# Nanobody against an anti-sigma factor antagonist: reading the interface one mutation at a time

The target is an anti-sigma factor antagonist from Micromonosporaceae, possibly one domain of a longer protein. The nanobody covers a patch where a mostly nonpolar helix face lies beside an exposed strand carrying positive charge. Nothing described here was made or tested in a lab: the structures and the binding effects are all computed predictions.

Target sequence: MTDHSLTVTTRAVGERVAVLTVSGEIDRASREVLATAAADVLEQGRHRLVLDLTGLEFCDSSGLSLFVELHRRTLALAGGLRLGGARPLVATVILATSLDRLLRLHPTADAAVDAALRDD

Starting nanobody: DVQLQASGGGSVQAGGSLRLSCVASQNPSDFYFMGWYRQVPGSQRERVALIGVGFINYAGSVEGRFTISRDNAKNSIYLQMNNLKPEDSAVYYCRAGGDGDYWGQGTQVTVSS

Structure prediction before any mutation:
């Protein structure tokens, strides 16, 4: 079965937003858990994704690549990707790689949801 | 829509101090982070100090000498720069980031030996 180091749950908000709550650690072995959950939501037609990262304790380069991939896929579907509640360790990695210029970061998942609902 | 106004640059001798201020058009805590970058001619802008909710980050070259702070009531962040060195001479830029990417106009800091 999947590696239990990463748990992802989803919920729908409004017509176009899905929130994916991420807990644990993202690495090469576990990233597929998030990738699959995101793909399922996109296939259901919800193209505004919010990743709630408040429970994410670690993210390596493979996880950052997945965030970039999801950013591109959601943009191509006329949606978008927003990250809420990233902890200092994860935030430091995003900032050190300058990916904050591509990835939209919010202080909380609620702030990210509010922004996603206002898009358009 | 977001506007950032940086001020406080100037000329000082090595060992001196300066305090930079950046006033934002909205509450600094609405951004994931705010901070200071600097640039010398011919180089890329480099991170100096960042402040967000629950974290502060300094470049290694300024750690222990510079202090970033935030005053949400005044929509401002500050950079206290102590024990300045000639290599700190640069144009300093205020930045707000997270959702969107906003830069203030630069303020020149010149440290003479």
């Amino acid at each position: 079965m999947t590696d239990h180091s990463l748990t992802v749950t989803t919920r729908a908000v409004g017509e176009r937003v899905a929130v994916l709550t991420v807990s644990g650690e993202i690495d090469r072995a576990s990233r597929e858990v998030l990738a699959t959950a995101a793909a399922d939501v996109l296939e259901q037609g919800r193209h505004r994704l919010v990743l709630d990262l408040t429970g994410l304790e670690f993210c390596d380069s493979s996880g950052l690549s997945l965030f970039v991939e999801l950013h591109r896929r959601t943009l191509a579907l006329a949606g978008g990707l927003r990250l809420g509640g990233a902890r200092p360790l994860v935030a430091t990695v995003i900032l050190a790689t300058s990916l904050d210029r591509l990835l939209r970061l919010h202080p909380t998942a609620d702030a990210a949801v509010d922004a996603a609902l206002r898009d358009d | 829509d977001v506007q950032l106004q940086a001020s406080g640059g100037g000329s000082v001798q090595a060992g001196g101090s300066l305090r930079l201020s950046c006033v934002a058009s909205q509450n600094p805590s609405d951004f994931y982070f705010m901070g200071w970058y600097r640039q010398v001619p011919g180089s890329q802008r480099e991170r100096v100090a960042l402040i967000g909710v629950g974290f502060i980050n300094y470049a290694g070259s300024v750690e222990g000498r510079f202090t970033i702070s935030r005053d949400n009531a005044k929509n401002s962040i500050y950079l206290q720069m102590n024990n300045l060195k000639p290599e700190d001479s640069a144009v300093y830029y205020c930045r707000a980031g997270g959702d969107g990417d906003y830069w203030g106009q630069g303020t020149q800091v010149t440290v003479s030996s």

Numbering is sequential along each chain, not an antibody scheme. On the target, P88, A91, I94, L95 and D100 sit in helices, R82, R104, L105 and H106 in strands, and A86 and P107 in loops.

In the starting model, the binder's Y32 (CDR1) packed on A91, L105, H106 and P107, and its side chain hydrogen-bonded to the backbone of A86. F33 in CDR1 packed on L95 and D100, while L50 and F55 in CDR2 packed on L95. In CDR3, D99 formed a salt bridge with the target's R82, packed on R104 and H106, and hydrogen-bonded to H106 and, through its backbone, to L105. G98 also made a backbone hydrogen bond with L105, R95 paired with D100, and D101 paired with R101.

## The tip of CDR2 and the start of CDR3

The first step combined V53P in CDR2 with R95K in CDR3, and predicted affinity rose. V53 had only grazed the target's P107, and P53 made a similarly light touch on P88. R95 had a salt bridge with D100 but also sat near the like-charged R101; K95 kept the salt bridge without that close clash of charge. Relief from repulsion may have helped, though the two mutations were not separated. Both joined the baseline.

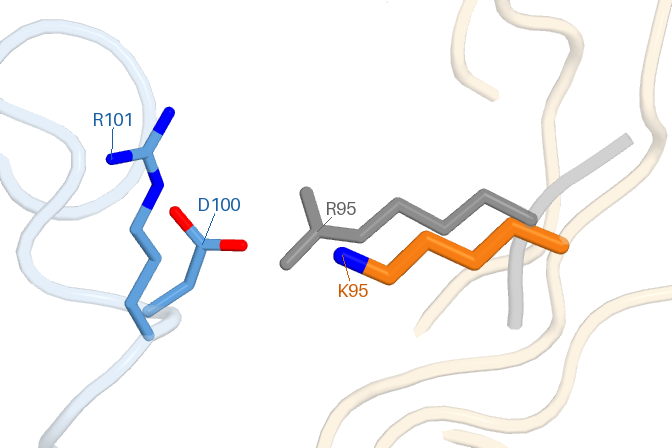
Close-up of R95K beside the target's D100 and R101, with the old side chain in gray, the new one in orange and the target's residues in blue. The close-ups each come from a single predicted structure, whose polar contacts are dashed; the text follows the consensus of the predictions, so the two can differ.

Next came G54H, also in CDR2, and computed binding went down. G54 lightly touched the target's P88, and H54 did no more than that. The likely problem is a bulkier side chain that earned no better contact. The baseline kept G54.

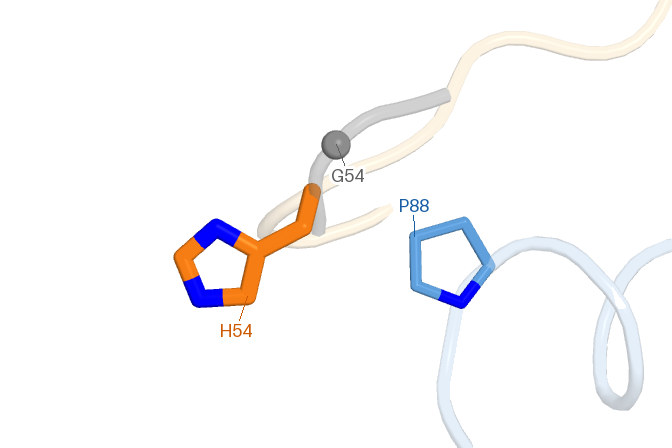
Close-up of G54H beside the target's P88.

## CDR1 and CDR3 over the strand, CDR2 by the helix

Y32H in CDR1 and L50I in CDR2 were tried together, and predicted affinity fell sharply. In the baseline, Y32 packed on A91, L105 and H106 and bonded to the backbone of A86, while L50 packed on L95. The model gave no reliable placement for the changed residues. Histidine's smaller ring may fill the Y32 site poorly, but L50I could share the blame. Neither mutation was kept.

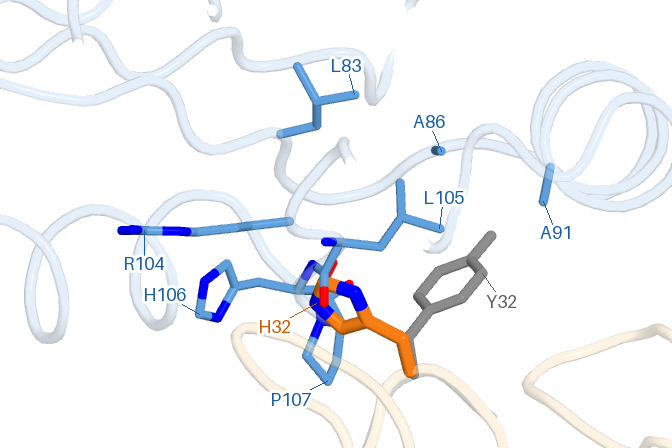
Close-up of Y32H laid onto the earlier design's pose, with the target's L83, A86, A91, R104, L105, H106 and P107.

With F33M in CDR1 plus D99S in CDR3, computed binding went down by a large margin. F33 had packed on the target's L95 and D100, and D99 had held R82 by a salt bridge while packing on R104 and H106. Serine has no charge to offer R82, a plausible reason for the loss, although F33M changed at the same time. The new contacts could not be read with confidence, and the baseline stood.

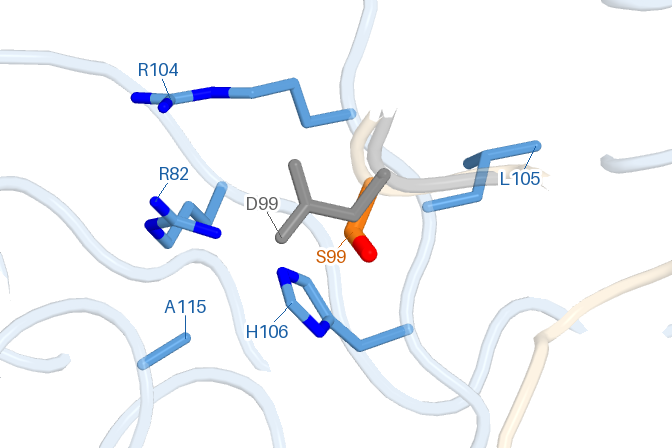
Close-up of D99S with the target's R82, R104, L105, H106 and A115.

G54L returned to the CDR2 tip, and predicted affinity fell. The glycine's light touch on P88 gave way to a leucine whose position was uncertain. Leucine is nonpolar, as P88 is, so polarity alone does not explain the drop; the contacts leave the cause open. G54 remained in the baseline.

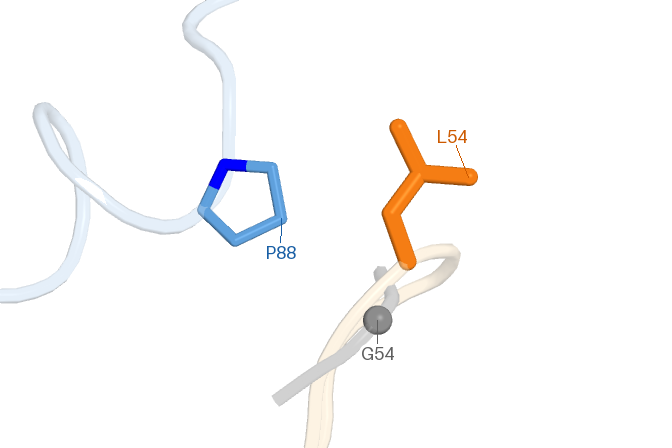
Close-up of G54L beside the target's P88.

S29Q in CDR1 was then paired with G54K in CDR2, and down went the computed binding. S29 had brushed the target's P107, a touch that Q29 did not steadily keep. K54 still only grazed P88, which offers no opposite charge to a lysine, so the added charge may have gone unused. The step does not show which mutation cost more, and both were dropped.

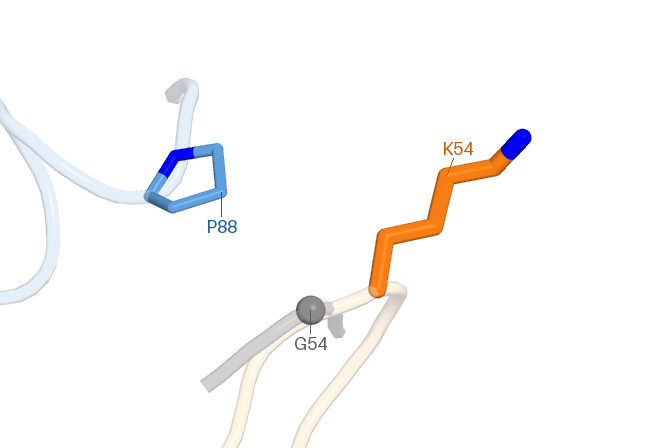
Close-up of G54K beside the target's P88.

Y32S and D99K changed CDR1 and CDR3 at once, and predicted affinity fell steeply. The baseline's Y32 packing and D99 salt bridge were both at stake, and the variant had no trustworthy pose to show what replaced them. Serine is much smaller than tyrosine, and lysine puts positive charge where D99 had faced the positive R82. Either change could plausibly hurt, and the pair cannot be split. The baseline was unchanged.

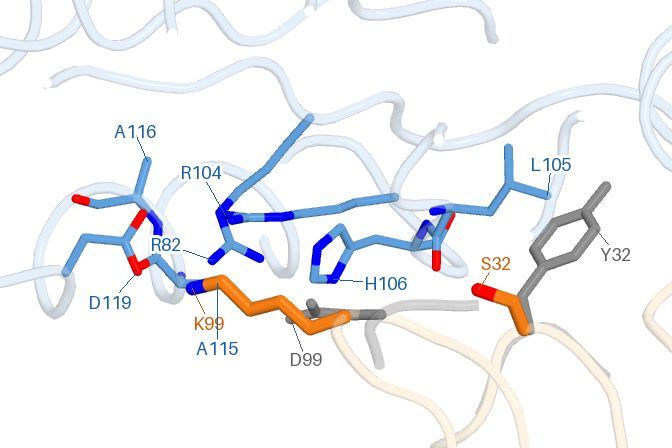
Close-up of Y32S and D99K laid onto the earlier design's pose, with the target's R82, R104, L105, H106, A115, A116 and D119.

G98R was a single mutation in CDR3, and computed binding went down severely. G98 met the target through a backbone hydrogen bond with L105. The model could not place R98 confidently, so the fate of that bond is unknown. A long, charged side chain probably fits poorly where the baseline had none. G98 stayed.

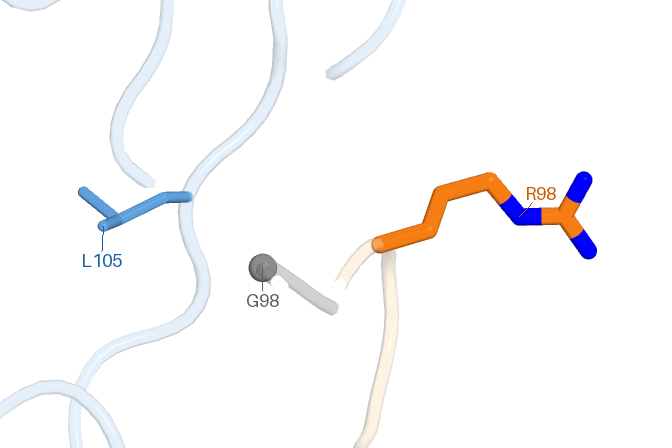
Close-up of G98R laid onto the earlier design's pose, with the target's L105.

## CDR2 along the helix

P53R tested the CDR2 proline from the first step on its own, and predicted affinity fell. P53 had made only a light touch on the target's P88, and the arginine's contacts were unclear. A charged side chain may simply suit this proline-lined spot less well. The baseline retained P53.

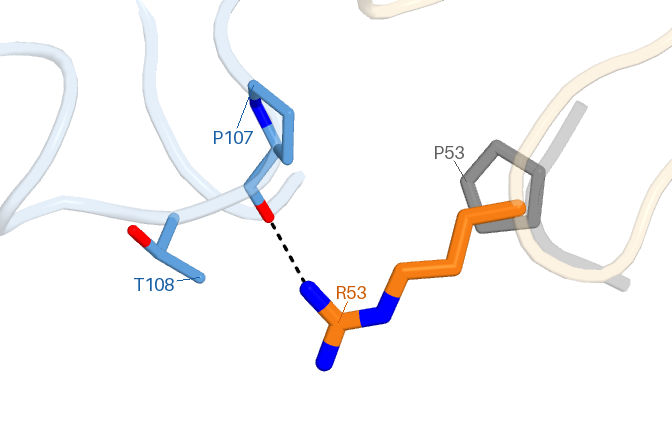
Close-up of P53R with the target's P107 and T108.

L50F, also in CDR2, left computed binding about where it was. L50 packed on the target's L95; F50 packed there too and reached A96. Both side chains are nonpolar, which may be why the swap was tolerated, but the extra contact brought no clear predicted gain. The baseline kept L50.

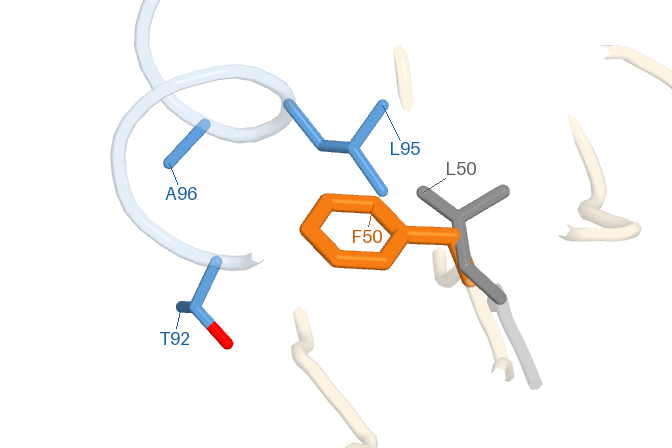
Close-up of L50F with the target's T92, L95 and A96.

Y32R in CDR1 came with F55Y in CDR2, and predicted affinity dropped heavily. Y32 had packed on A91, L105 and H106, and F55 on L95, but the replacements had no dependable pose. Arginine gives up the aromatic ring and adds charge, a likely handicap on this largely nonpolar surface. F55Y may have contributed as well. Neither was carried forward.

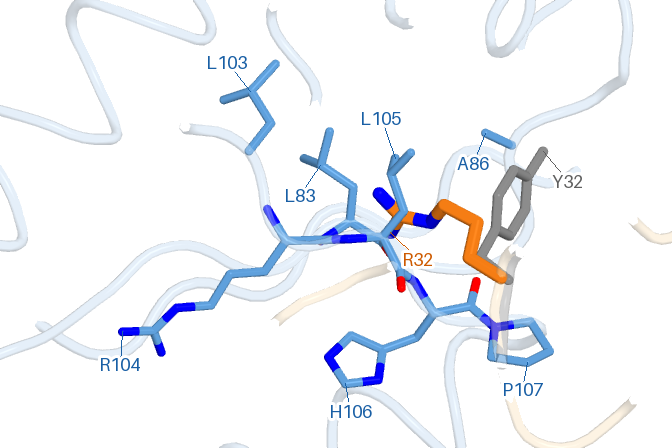
Close-up of Y32R laid onto the earlier design's pose, with the target's L83, A86, L103, R104, L105, H106 and P107.

## Position 32 in CDR1

Y32W was made alone, and computed binding went up. Y32's hydrogen bond to the backbone of A86 disappeared, but W32 packed on A91, I94, L95, L105 and H106, reaching more of the helix. Nearby, P53 now packed on P107. Tryptophan's larger aromatic surface probably outweighed the lost hydrogen bond. W32 entered the baseline.

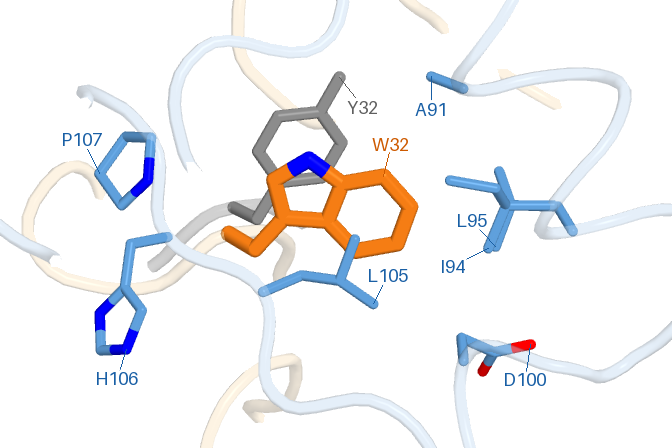
Close-up of Y32W with the target's A91, I94, L95, D100, L105, H106 and P107.

W32L followed, and predicted affinity fell sharply. The tryptophan's packing across the helix and strand was replaced by a leucine that the model could not place reliably. Leucine is nonpolar but smaller and without a ring, which suggests that greasiness alone is not enough here. The baseline kept W32.

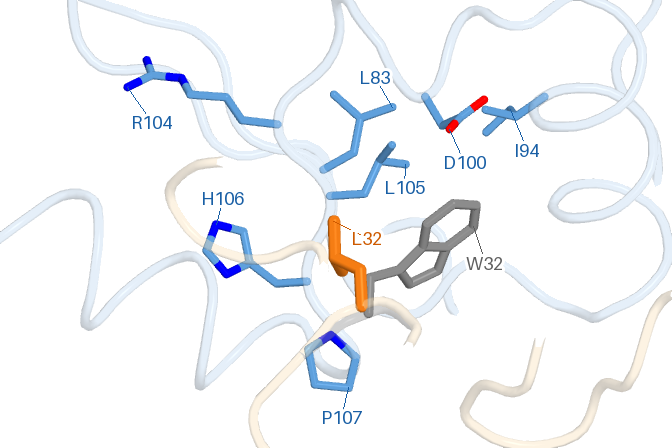
Close-up of W32L laid onto the earlier design's pose, with the target's L83, I94, D100, R104, L105, H106 and P107.

W32K put a lysine at the same site, and computed binding again went down by a large margin. No confident contacts emerged to replace the tryptophan's packing on A91, I94, L95, L105 and H106. Lysine is flexible and charged, so it probably makes a poor substitute for a broad aromatic ring. W32 stayed in place.

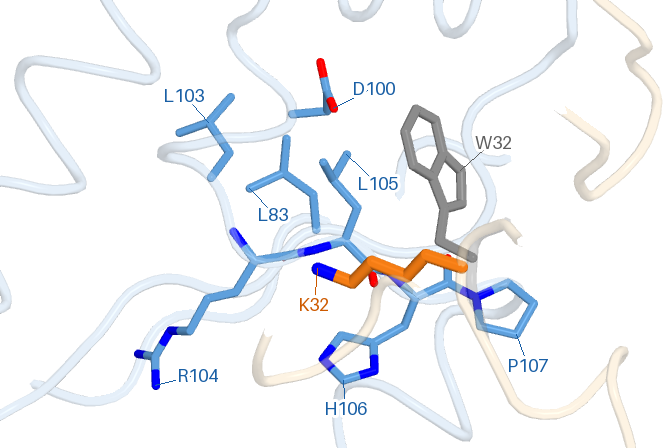
Close-up of W32K laid onto the earlier design's pose, with the target's L83, D100, L103, R104, L105, H106 and P107.

## CDR2 and CDR3 on the tryptophan baseline

G54N in CDR2 and G100R in CDR3 were introduced together, and predicted affinity rose. G54 had barely met P88, whereas N54 packed on it and its side chain hydrogen-bonded to the backbone of A86. R100, like G100, had no steady target contact. D99 gained a hydrogen bond to H106, while W32 lost its packing on I94 and F55 lost its packing on P88. Asparagine's polar side chain offers a likely reason for the gain, but G100R was never isolated. Both mutations joined the baseline.

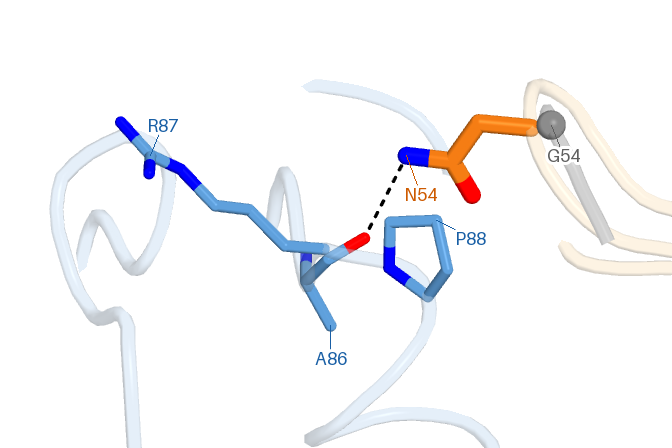
Close-up of G54N with the target's A86, R87 and P88.

F31V in CDR1 plus D99E in CDR3 sent computed binding far down. F31 had only grazed P107, while D99 held R82 and also engaged R104, L105 and H106. Glutamate keeps the negative charge but is longer, so length may matter at this site. That remains tentative, because F31V came along and the new pose was unreliable. The baseline was left alone.

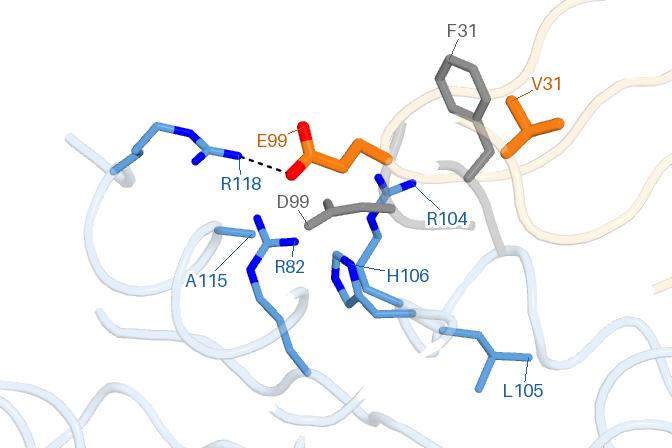
Close-up of D99E and F31V with the target's R82, R104, L105, H106, A115 and R118.

P53I in CDR2 and D99F in CDR3 also brought a steep fall in predicted affinity. P53 had packed on P107, and D99 had kept its salt bridge with R82. Phenylalanine cannot supply that charge, a reasonable suspect, though P53I was not tested apart from it. The model gave no clear view of either new side chain, and both were discarded.

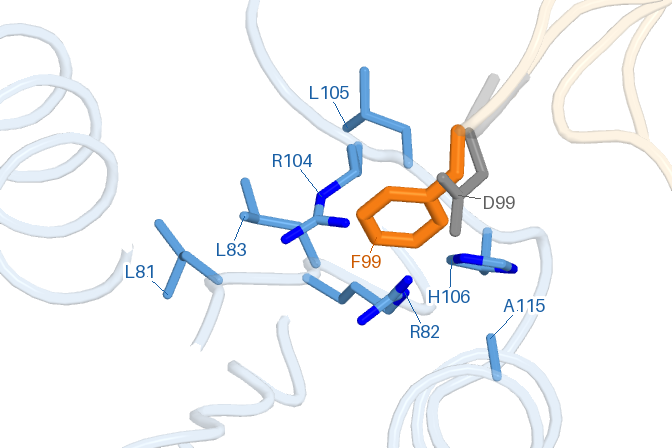
Close-up of D99F laid onto the earlier design's pose, with the target's L81, R82, L83, R104, L105, H106 and A115.

F55V in CDR2 was joined to G98D in CDR3, and computed binding went down drastically. F55 had packed on A91 and L95, and G98 had made its backbone hydrogen bond with L105. Valine offers less surface than phenylalanine, while aspartate adds a charged side chain at the glycine. Either could be responsible, and the uncertain pose does not decide between them. The baseline held.

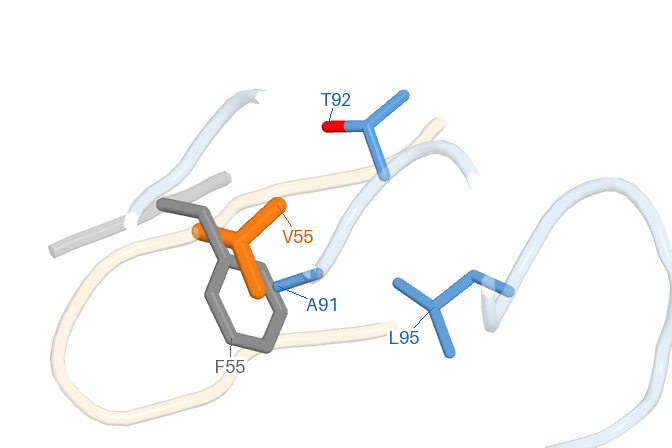
Close-up of F55V with the target's A91, T92 and L95.

The overall best was therefore the baseline carrying Y32W, V53P, G54N, R95K and G100R, with a predicted affinity far above that of the starting nanobody.

Final nanobody: DVQLQASGGGSVQAGGSLRLSCVASQNPSDFWFMGWYRQVPGSQRERVALIGPNFINYAGSVEGRFTISRDNAKNSIYLQMNNLKPEDSAVYYCKAGGDRDYWGQGTQVTVSS

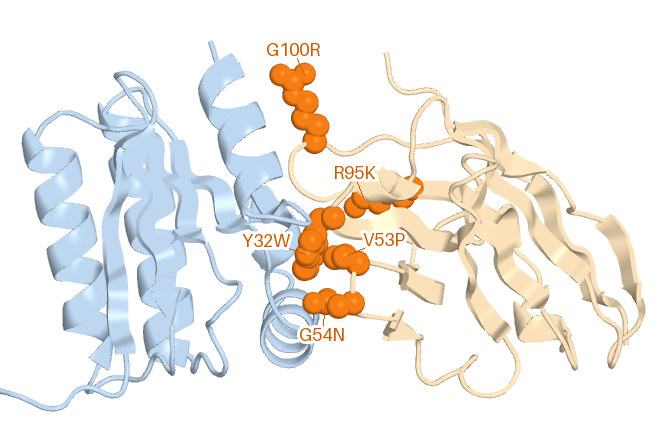
The whole final complex, with the target in pale blue, the binder in pale orange and the side chains that differ from the start as orange spheres.

## What this target wants from a binder

The predictions favor a large aromatic side chain at position 32, lying across A91, L95, L105 and H106. Tryptophan did better than tyrosine, and leucine and lysine each failed badly in the model when tried alone. Histidine, serine and arginine also accompanied large losses, but always with a second mutation.

In CDR3, they favor keeping D99, which pairs with R82 and contacts R104, L105 and H106. Serine, lysine, glutamate and phenylalanine all came with steep predicted losses, though never as single mutations. G98 is best left as glycine beside L105: arginine alone was very costly, and aspartate fared no better in combination. K95 accompanied an early gain, but its salt bridge with D100 is not among the confident contacts of the final model.

In CDR2, position 50 wants a nonpolar side chain against L95, with leucine and phenylalanine about equal. F55 packs on A91 and L95 and is worth keeping, although its replacements were never tested alone. Proline suits position 53 better than arginine does. At 54, asparagine looks best for reaching A86 and P88, with some doubt because G100R arrived with it; histidine and leucine lowered predicted affinity, as did lysine alongside S29Q.

Overall, the predictions favor broad aromatic packing on the helix and strand, a negative charge facing R82, and a small polar group near A86. They advise against bulk at G98 and against trading the aromatic ring at 32 for a flexible or charged chain.